Q: What is the target, and how does the starting design sit on it?

A: The target is a periplasmic protein from Helicobacter, possibly a single domain of it. All structures and outcomes here come from computation, not from measured binding.

Target: MNRVIRYGLIFLFVLRAFGLDYGIDKTLELKKDEVFKAVVEDTSSHQAKEVMLYWTLYKNKGLVVIMHFNGFPHQFVLYTDYARNTYNLKVFEENFALESHLSLVFRDFKEDKAILRLLAPMPLAFSSKEP

Starting minibinder: HEEELEEELRETAEIVRFYGRIMMRMFRRHVRIAGEFLKEYYKGNPEEYRRAFREEYREIARRYAEAFLAFLILVAIDVILDRLQ

Backbone model:
């Protein structure tokens, strides 16, 4: 086996073992009622949960978002101003504070699309498995 | 003999440096994501943001340092095993 390739396999194993290729930073451009689905995984505990979101109304600069999580729909309104543009979802209840949160940020509304951003630090990641 | 070992070690170092550069790029990306997350999470509270970011940076740096050390150890083992054949 080529030495470069062999050390590459070692490198990939190490990345996986230490969870170094994780973290969430995803920009979404969603039309009204367009569904985004994903599975969020904690790469240290191997727990995973499904998140589904879409928006239904944009009026008076407020975006009405529906998020399905833990089998229940949650509804909230986001605005683009700094104070009201973020919803923090605690994904894994048994974890404390920051390791278990996913932030949804409403960035802008253009051409009938909501521009949203999803952020989470390590160890959270989107799973390659389908919801 | 000694010339073969010296060349093998030189080639190994070049490959390790290549993967080291990749890992550094990954480290910088993860620090950026953490900073942007904490900025949104603690907006309106800059003291909490600074404290949380400092703690998160240390954790990320520790994980990357440990991972790179593990990589170096496994590569060293591979070099030793190649010599024993």

The binder's two helices lie against the target's N-terminal helix and the loop after it. The binder's first helix continues across the target's strands, ending in a turn beside the target's Tyr82.

Q: The first candidate has H30S and E56R. Binder His30 hydrogen-bonds to the backbone of target Leu20 and Tyr22, while binder Glu56 only grazes target Pro121 and Met122. What does the pair do to the interaction?

A: It tightens the predicted interaction greatly, and this becomes the parent sequence. Ser30 and binder Arg29 rest against target Tyr22. Arg56 forms a salt bridge with target Glu99 and a hydrogen bond to the Met122 backbone. Reduced crowding, better charge matching or both may be responsible.

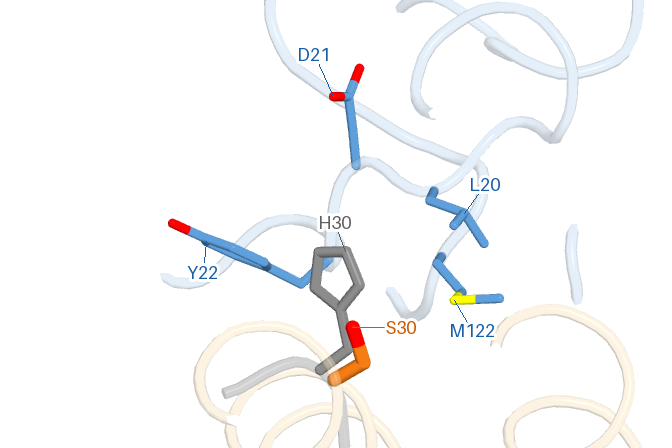
H30S beside target Leu20, Asp21, Tyr22 and Met122, with the old side chain gray, the new one orange and target residues blue. Here and below, any dashes link polar atoms that lie close in one sampled model; a bond that most other predictions lack is treated as absent in the text.

Q: Binder Glu66 lies against target Phe18, and binder Asp78 pairs with target Arg6 and hydrogen-bonds to Tyr7. Does binding survive E66Q and D78K intact?

A: No, predicted binding weakens sharply. The pose shifts, Gln66 has no lasting contact, and Lys78 moves to target Val4. Placing a positive charge near the target's arginines is a plausible cause.

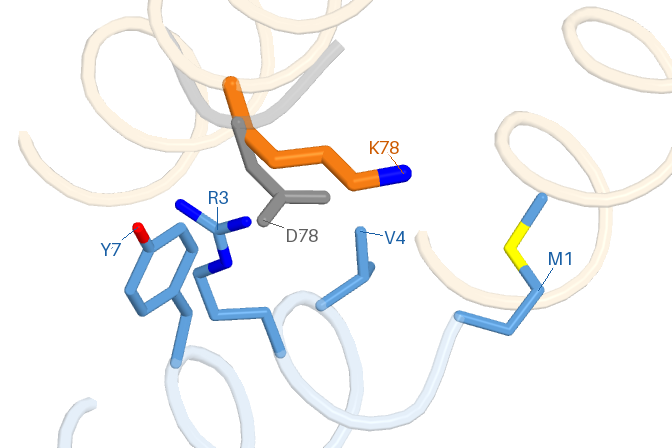
D78K with target Met1, Arg3, Val4 and Tyr7, the old binder overlaid on the new pose.

Q: Binder Glu66 and Ala67 both touch target Phe18, and Ala67 also meets Leu20. Is binding impaired by E66V and A67L?

A: Yes, it is predicted to be impaired. Val66 keeps Phe18, but Leu67 contacts target Val14 and Leu15 instead. The space that suits alanine may be too small for leucine.

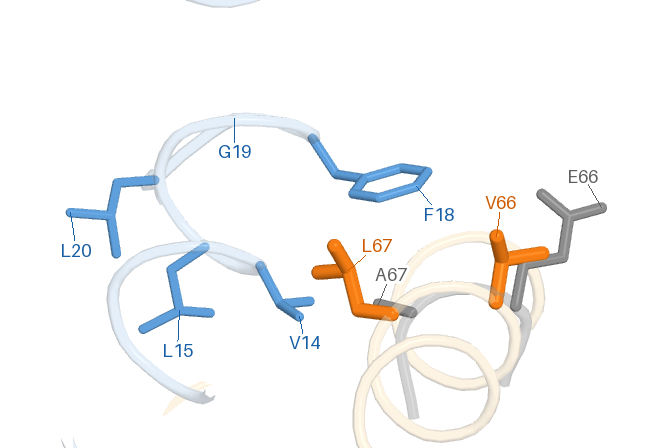
A67L and E66V near target Val14, Leu15, Phe18 and Leu20.

Q: Binder Glu36 forms a salt bridge with target Arg117. In the parent sequence, binder Arg63 forms one with target Glu99 and touches Met122. Do E36P and R63Q weaken the interaction?

A: Yes, considerably, in the model. Both bridges disappear, as does that between binder Arg32 and target Asp25. Proline lacks the backbone NH a helix needs, so it may also distort the first helix.

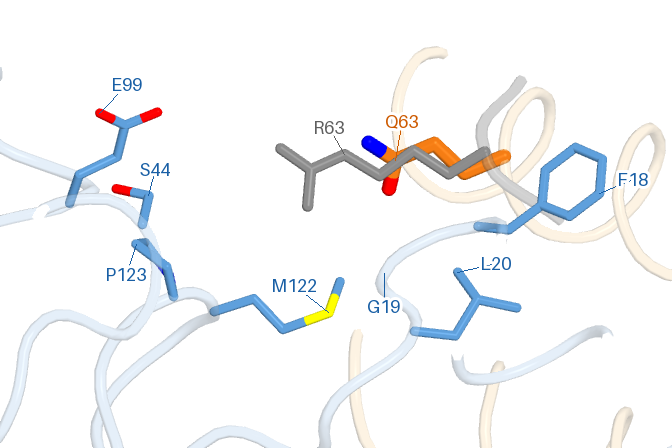
R63Q among target Phe18, Leu20, Glu99 and Met122.

Q: Binder Ile33 sits against target Tyr22 and Asp25, and binder Val75 against target Tyr7. Say what I33M and V75L do.

A: They loosen the modelled interaction substantially. Leu75 keeps Tyr7, while Met33 lies along target Gly23 to Asp25, leaving Tyr22. Binder Arg32 loses its salt bridge. The longer side chains may upset a close fit.

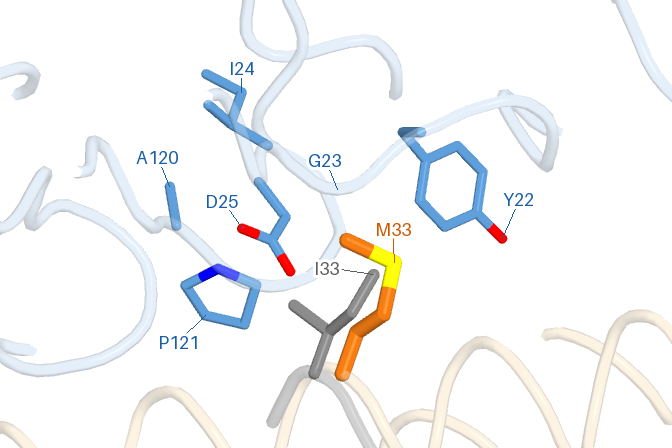
I33M beside target Tyr22, Gly23, Ile24 and Asp25.

Q: Binder Arg56 and Arg63 both pair with target Glu99 and contact Met122. Does binding come through R56H and R63L intact?

A: No, it is expected to be much weaker. His56 finds no stable partner, Leu63 turns to target Phe18 and Leu20, and the pose moves, costing several contacts with target Tyr22. Removing both positive charges together may unseat the binder.

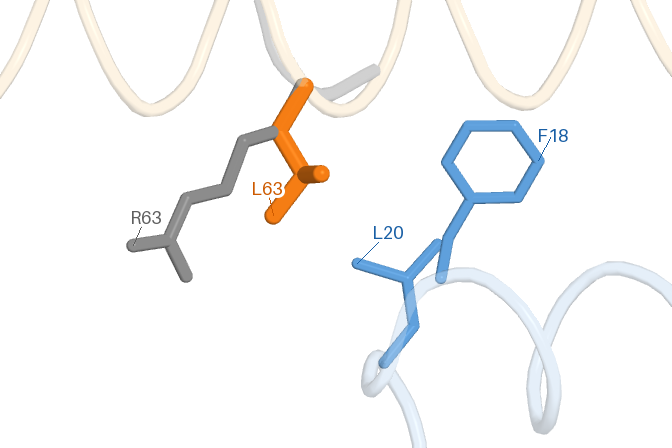
R63L with target Phe18 and Leu20, the old binder overlaid on the new pose.

Q: Binder Tyr19 lies against target Tyr7, Gly8 and Phe11 and hydrogen-bonds to that helix's backbone. Binder Ser30 touches target Tyr22. Is binding impaired by Y19A and S30E?

A: Yes, the prediction is weaker binding. Ala19 retains only Phe11, and Glu30 trades Tyr22 for a hydrogen bond to the target's Asp21 backbone. That probably cannot make up for the lost aromatic ring and its bonds.

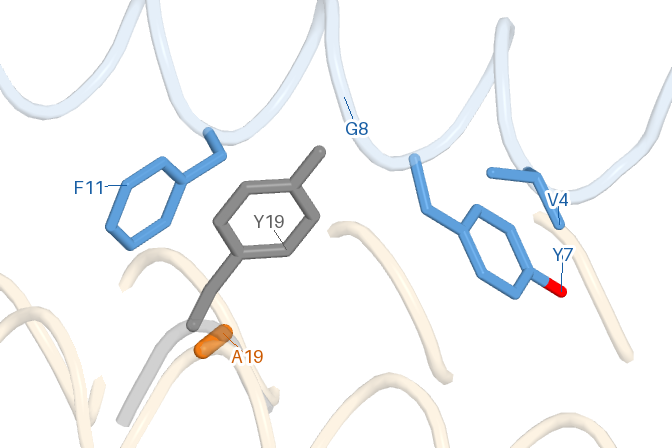
Y19A facing target Val4, Tyr7, Gly8 and Phe11.

Q: Binder Met26 touches target Leu15 and Tyr22, and binder Arg63 pairs with target Glu99. Do M26Q and R63E weaken the interaction?

A: No, the computed interaction is essentially unaffected, and the parent sequence stays. Both new residues merely brush the target. Since even charge reversal is tolerated at 63, losing Arg63 alone seems unlikely to explain the earlier declines.

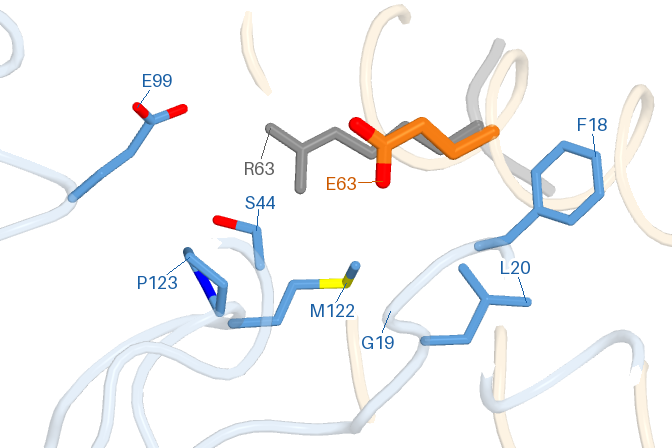
R63E near target Phe18, Leu20, Glu99 and Met122.

Q: Binder Asp78 and Asp82 both form salt bridges with target Arg6. What do D78N and D82N do to the interaction?

A: They loosen it markedly in the prediction. Asn78 still hydrogen-bonds to target Arg6 and Tyr7, while Asn82 hardly reaches Arg6. Asparagine keeps nearly the same shape, which suggests that negative charge matters here.

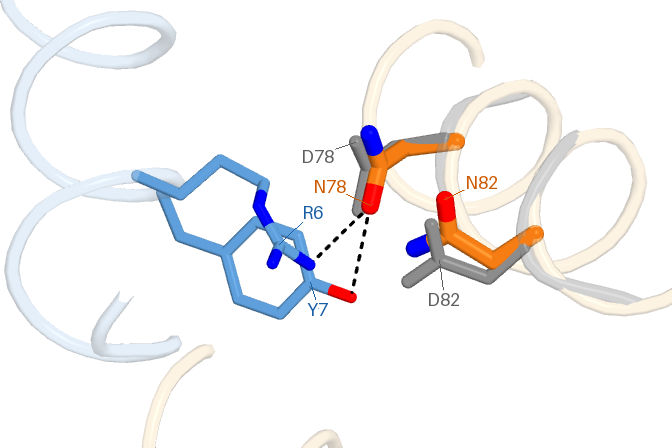
D78N and D82N with target Arg6 and Tyr7, the old binder overlaid on the new pose.

Q: Binder Ile33 contacts target Tyr22 and Asp25, and binder Asp82 pairs with target Arg6. Does binding survive I33W and D82Q?

A: Predicted binding falls steeply. Trp33 only skims target Ile24, Gln82 loses the bridge, and binder Met26 and Ser30 leave Tyr22. Tryptophan may be too bulky to settle here.

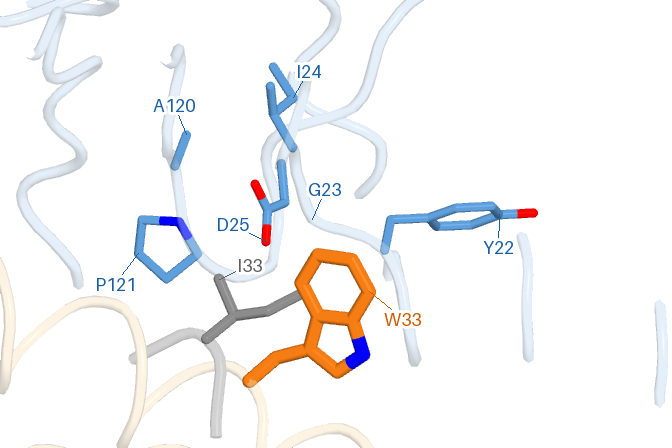
I33W near target Tyr22, Ile24, Asp25 and Pro121.

Q: Next come I33L, at that same site, and E40Y, where the binder's glutamate hydrogen-bonds to target Thr86 and touches Val105. Is binding impaired?

A: Yes, in the model. Leu33 spreads over target Gly23 to Asp25, Ala120 and Pro121, and Tyr40 meets target Tyr82, Val105 and Leu119. The broader contact may not offset leaving Tyr22 and losing the Thr86 bond.

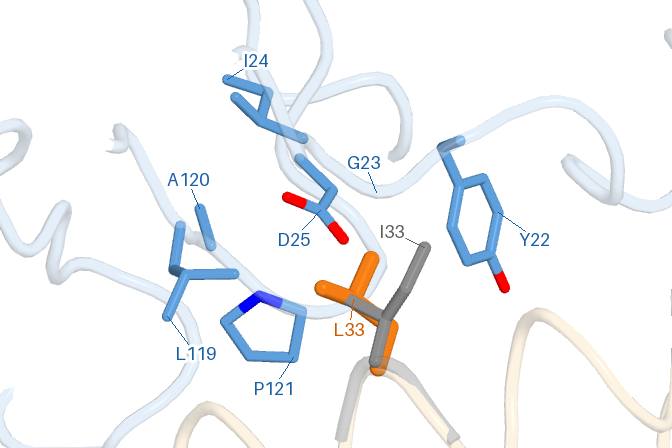
I33L among target Tyr22 to Asp25, Ala120 and Pro121.

Q: Binder Gly44 makes a backbone hydrogen bond to target Tyr82, and binder Ala67 nestles against target Phe18 and Leu20. Do G44K and A67E weaken the interaction?

A: Yes, the expected weakening is large. The pose changes, Lys44 loses that bond, and Glu67 lands on target Leu15 and Ala17. A larger, charged residue probably suits this hydrophobic patch poorly, and the turn may need glycine's flexibility.

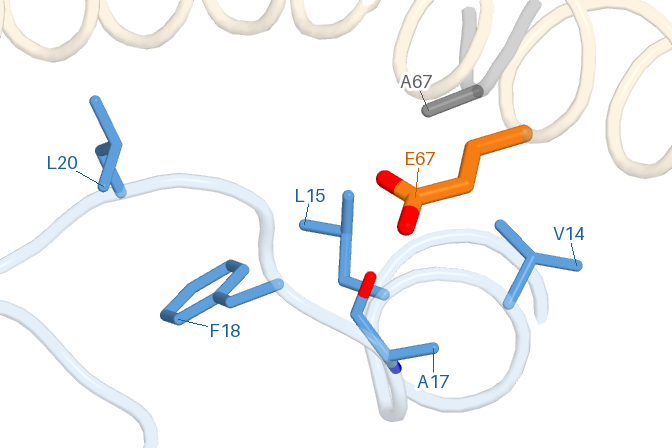
A67E with target Leu15, Ala17, Phe18 and Leu20.

Q: Binder Arg32 forms a salt bridge with target Asp25, which binder Ile33 also touches, along with Tyr22. Say what R32T and I33Q do.

A: The predicted interaction becomes far looser. Thr32 makes no consistent contact, and Gln33 reaches only target Gly23. Losing charge pairing and hydrophobic contact side by side probably explains it.

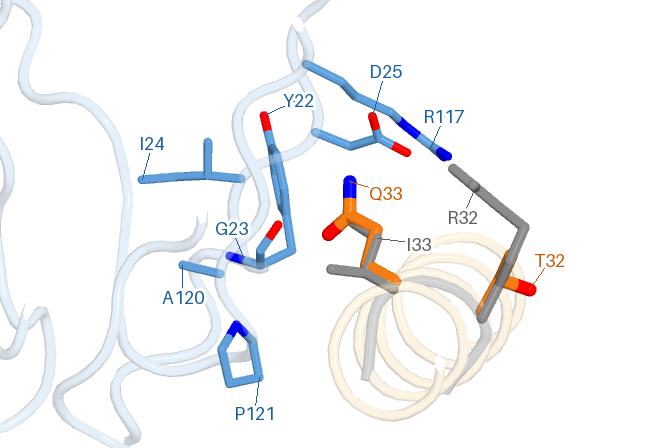
R32T and I33Q near target Tyr22, Gly23, Asp25 and Arg117.

Q: Binder Lys43 hydrogen-bonds to target Tyr82, Asn85 and Thr86, and binder Ile33 lies on target Tyr22 and Asp25. Does binding survive I33P and K43Y intact?

A: No, modelled binding is much weaker. Tyr43 holds on to nothing, Pro33 touches only target Leu119, and several Tyr22 contacts vanish. A disturbed helix and the lost hydrogen bonds could both contribute.

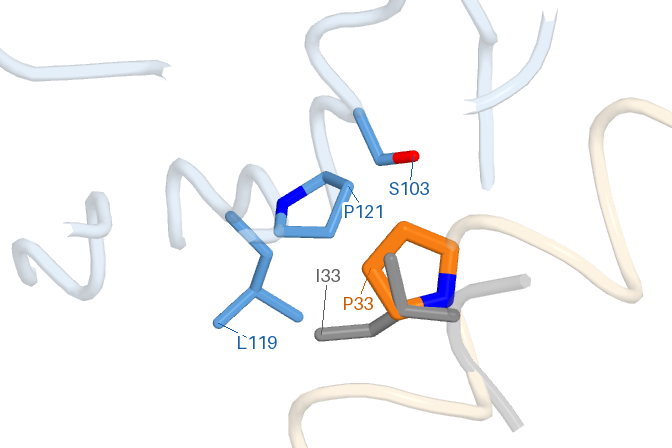
I33P with target Ser103, Leu119 and Pro121, the old binder overlaid on the new pose.

Q: Binder Tyr41 rests on target Asn88, Leu98 and His101, and binder Arg56 pairs with target Glu99. Is binding impaired by Y41Q and R56V?

A: No, it is predicted to be preserved, and the parent sequence stays. Gln41 hydrogen-bonds to target Asn88 and Ser103, and Val56 touches Leu98. These contacts may compensate for those lost, so Arg56 does not look indispensable.

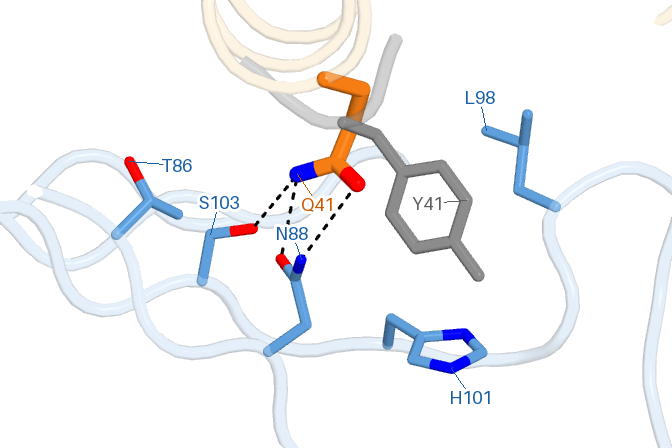
Y41Q near target Asn88, Leu98, His101 and Ser103.

Q: Binder Glu59 sits near the like-charged target Glu99, and binder Asp78 engages target Arg6 and Tyr7. Do E59P and D78Q weaken the interaction?

A: Yes, the prediction is far poorer, with a pose too uncertain for contacts to be read. Proline within the second helix and the missing charge at 78 are both possible causes.

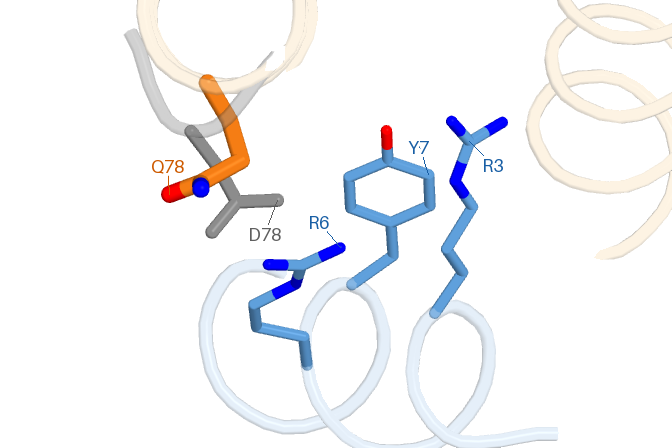
D78Q with target Arg3, Arg6 and Tyr7.

Q: Binder Thr12 hydrogen-bonds to target Arg3 and touches Tyr7, and binder Ser30 contacts target Tyr22. What do T12D and S30A do to the interaction?

A: They tighten the predicted interaction and are carried forward. Asp12 forms a salt bridge with Arg3 and a hydrogen bond to Tyr7, while Ala30 keeps Tyr22. Binder Asp78 gives up its Tyr7 bond, and Asp82 its Arg6 bridge. The new charge pair plausibly helps, though alanine may also steady the helix.

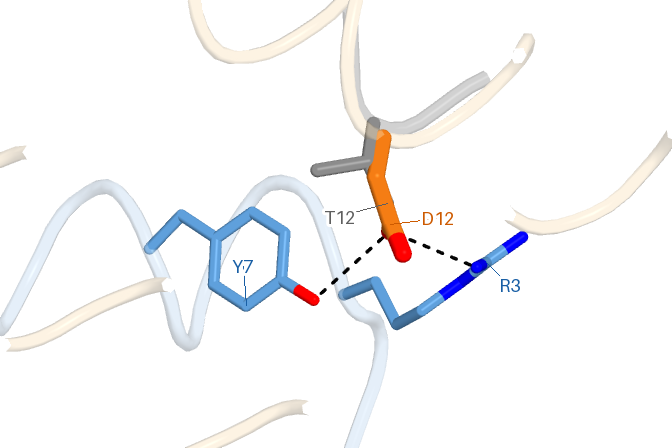
T12D beside target Arg3 and Tyr7.

Q: Which design is best overall?

A: That last candidate, which differs from the start by T12D, H30A and E56R. It has a confidently modelled interface and is predicted to bind far better than the starting design.

Final sequence: HEEELEEELREDAEIVRFYGRIMMRMFRRAVRIAGEFLKEYYKGNPEEYRRAFRERYREIARRYAEAFLAFLILVAIDVILDRLQ

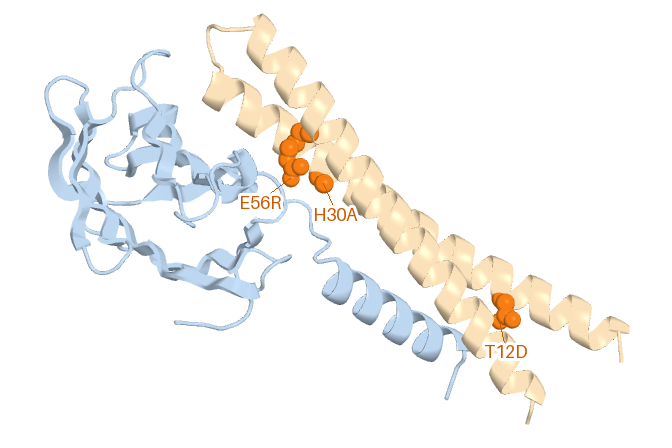
The final complex, with the target pale blue, the binder pale orange and side chains that differ from the start as orange spheres.

Q: What does this target want from a binder?

A: The replacements all come in pairs, so individual roles are inferred. Along the target's N-terminal helix, the predictions favor binder acids at 12 and 78 facing target Arg3 and Arg6, and binder Tyr19 against target Gly8 and Phe11. They favor small residues at binder positions 30, by target Tyr22, and 67, by target Phe18 and Leu20. Every candidate replacing binder Ile33 fares worse.

Across the strands, they favor keeping binder Arg32 and Glu36 paired with target Asp25 and Arg117, and binder Lys43 and Gly44 at the turn. Binder Phe37 contacts this region too, but is untested. Binder positions 26, 41, 56 and 63 allow some variation, though removing both arginines at 56 and 63 fares badly. The predictions argue against helical prolines, bulk or charge at 67, and losing the acid at 78.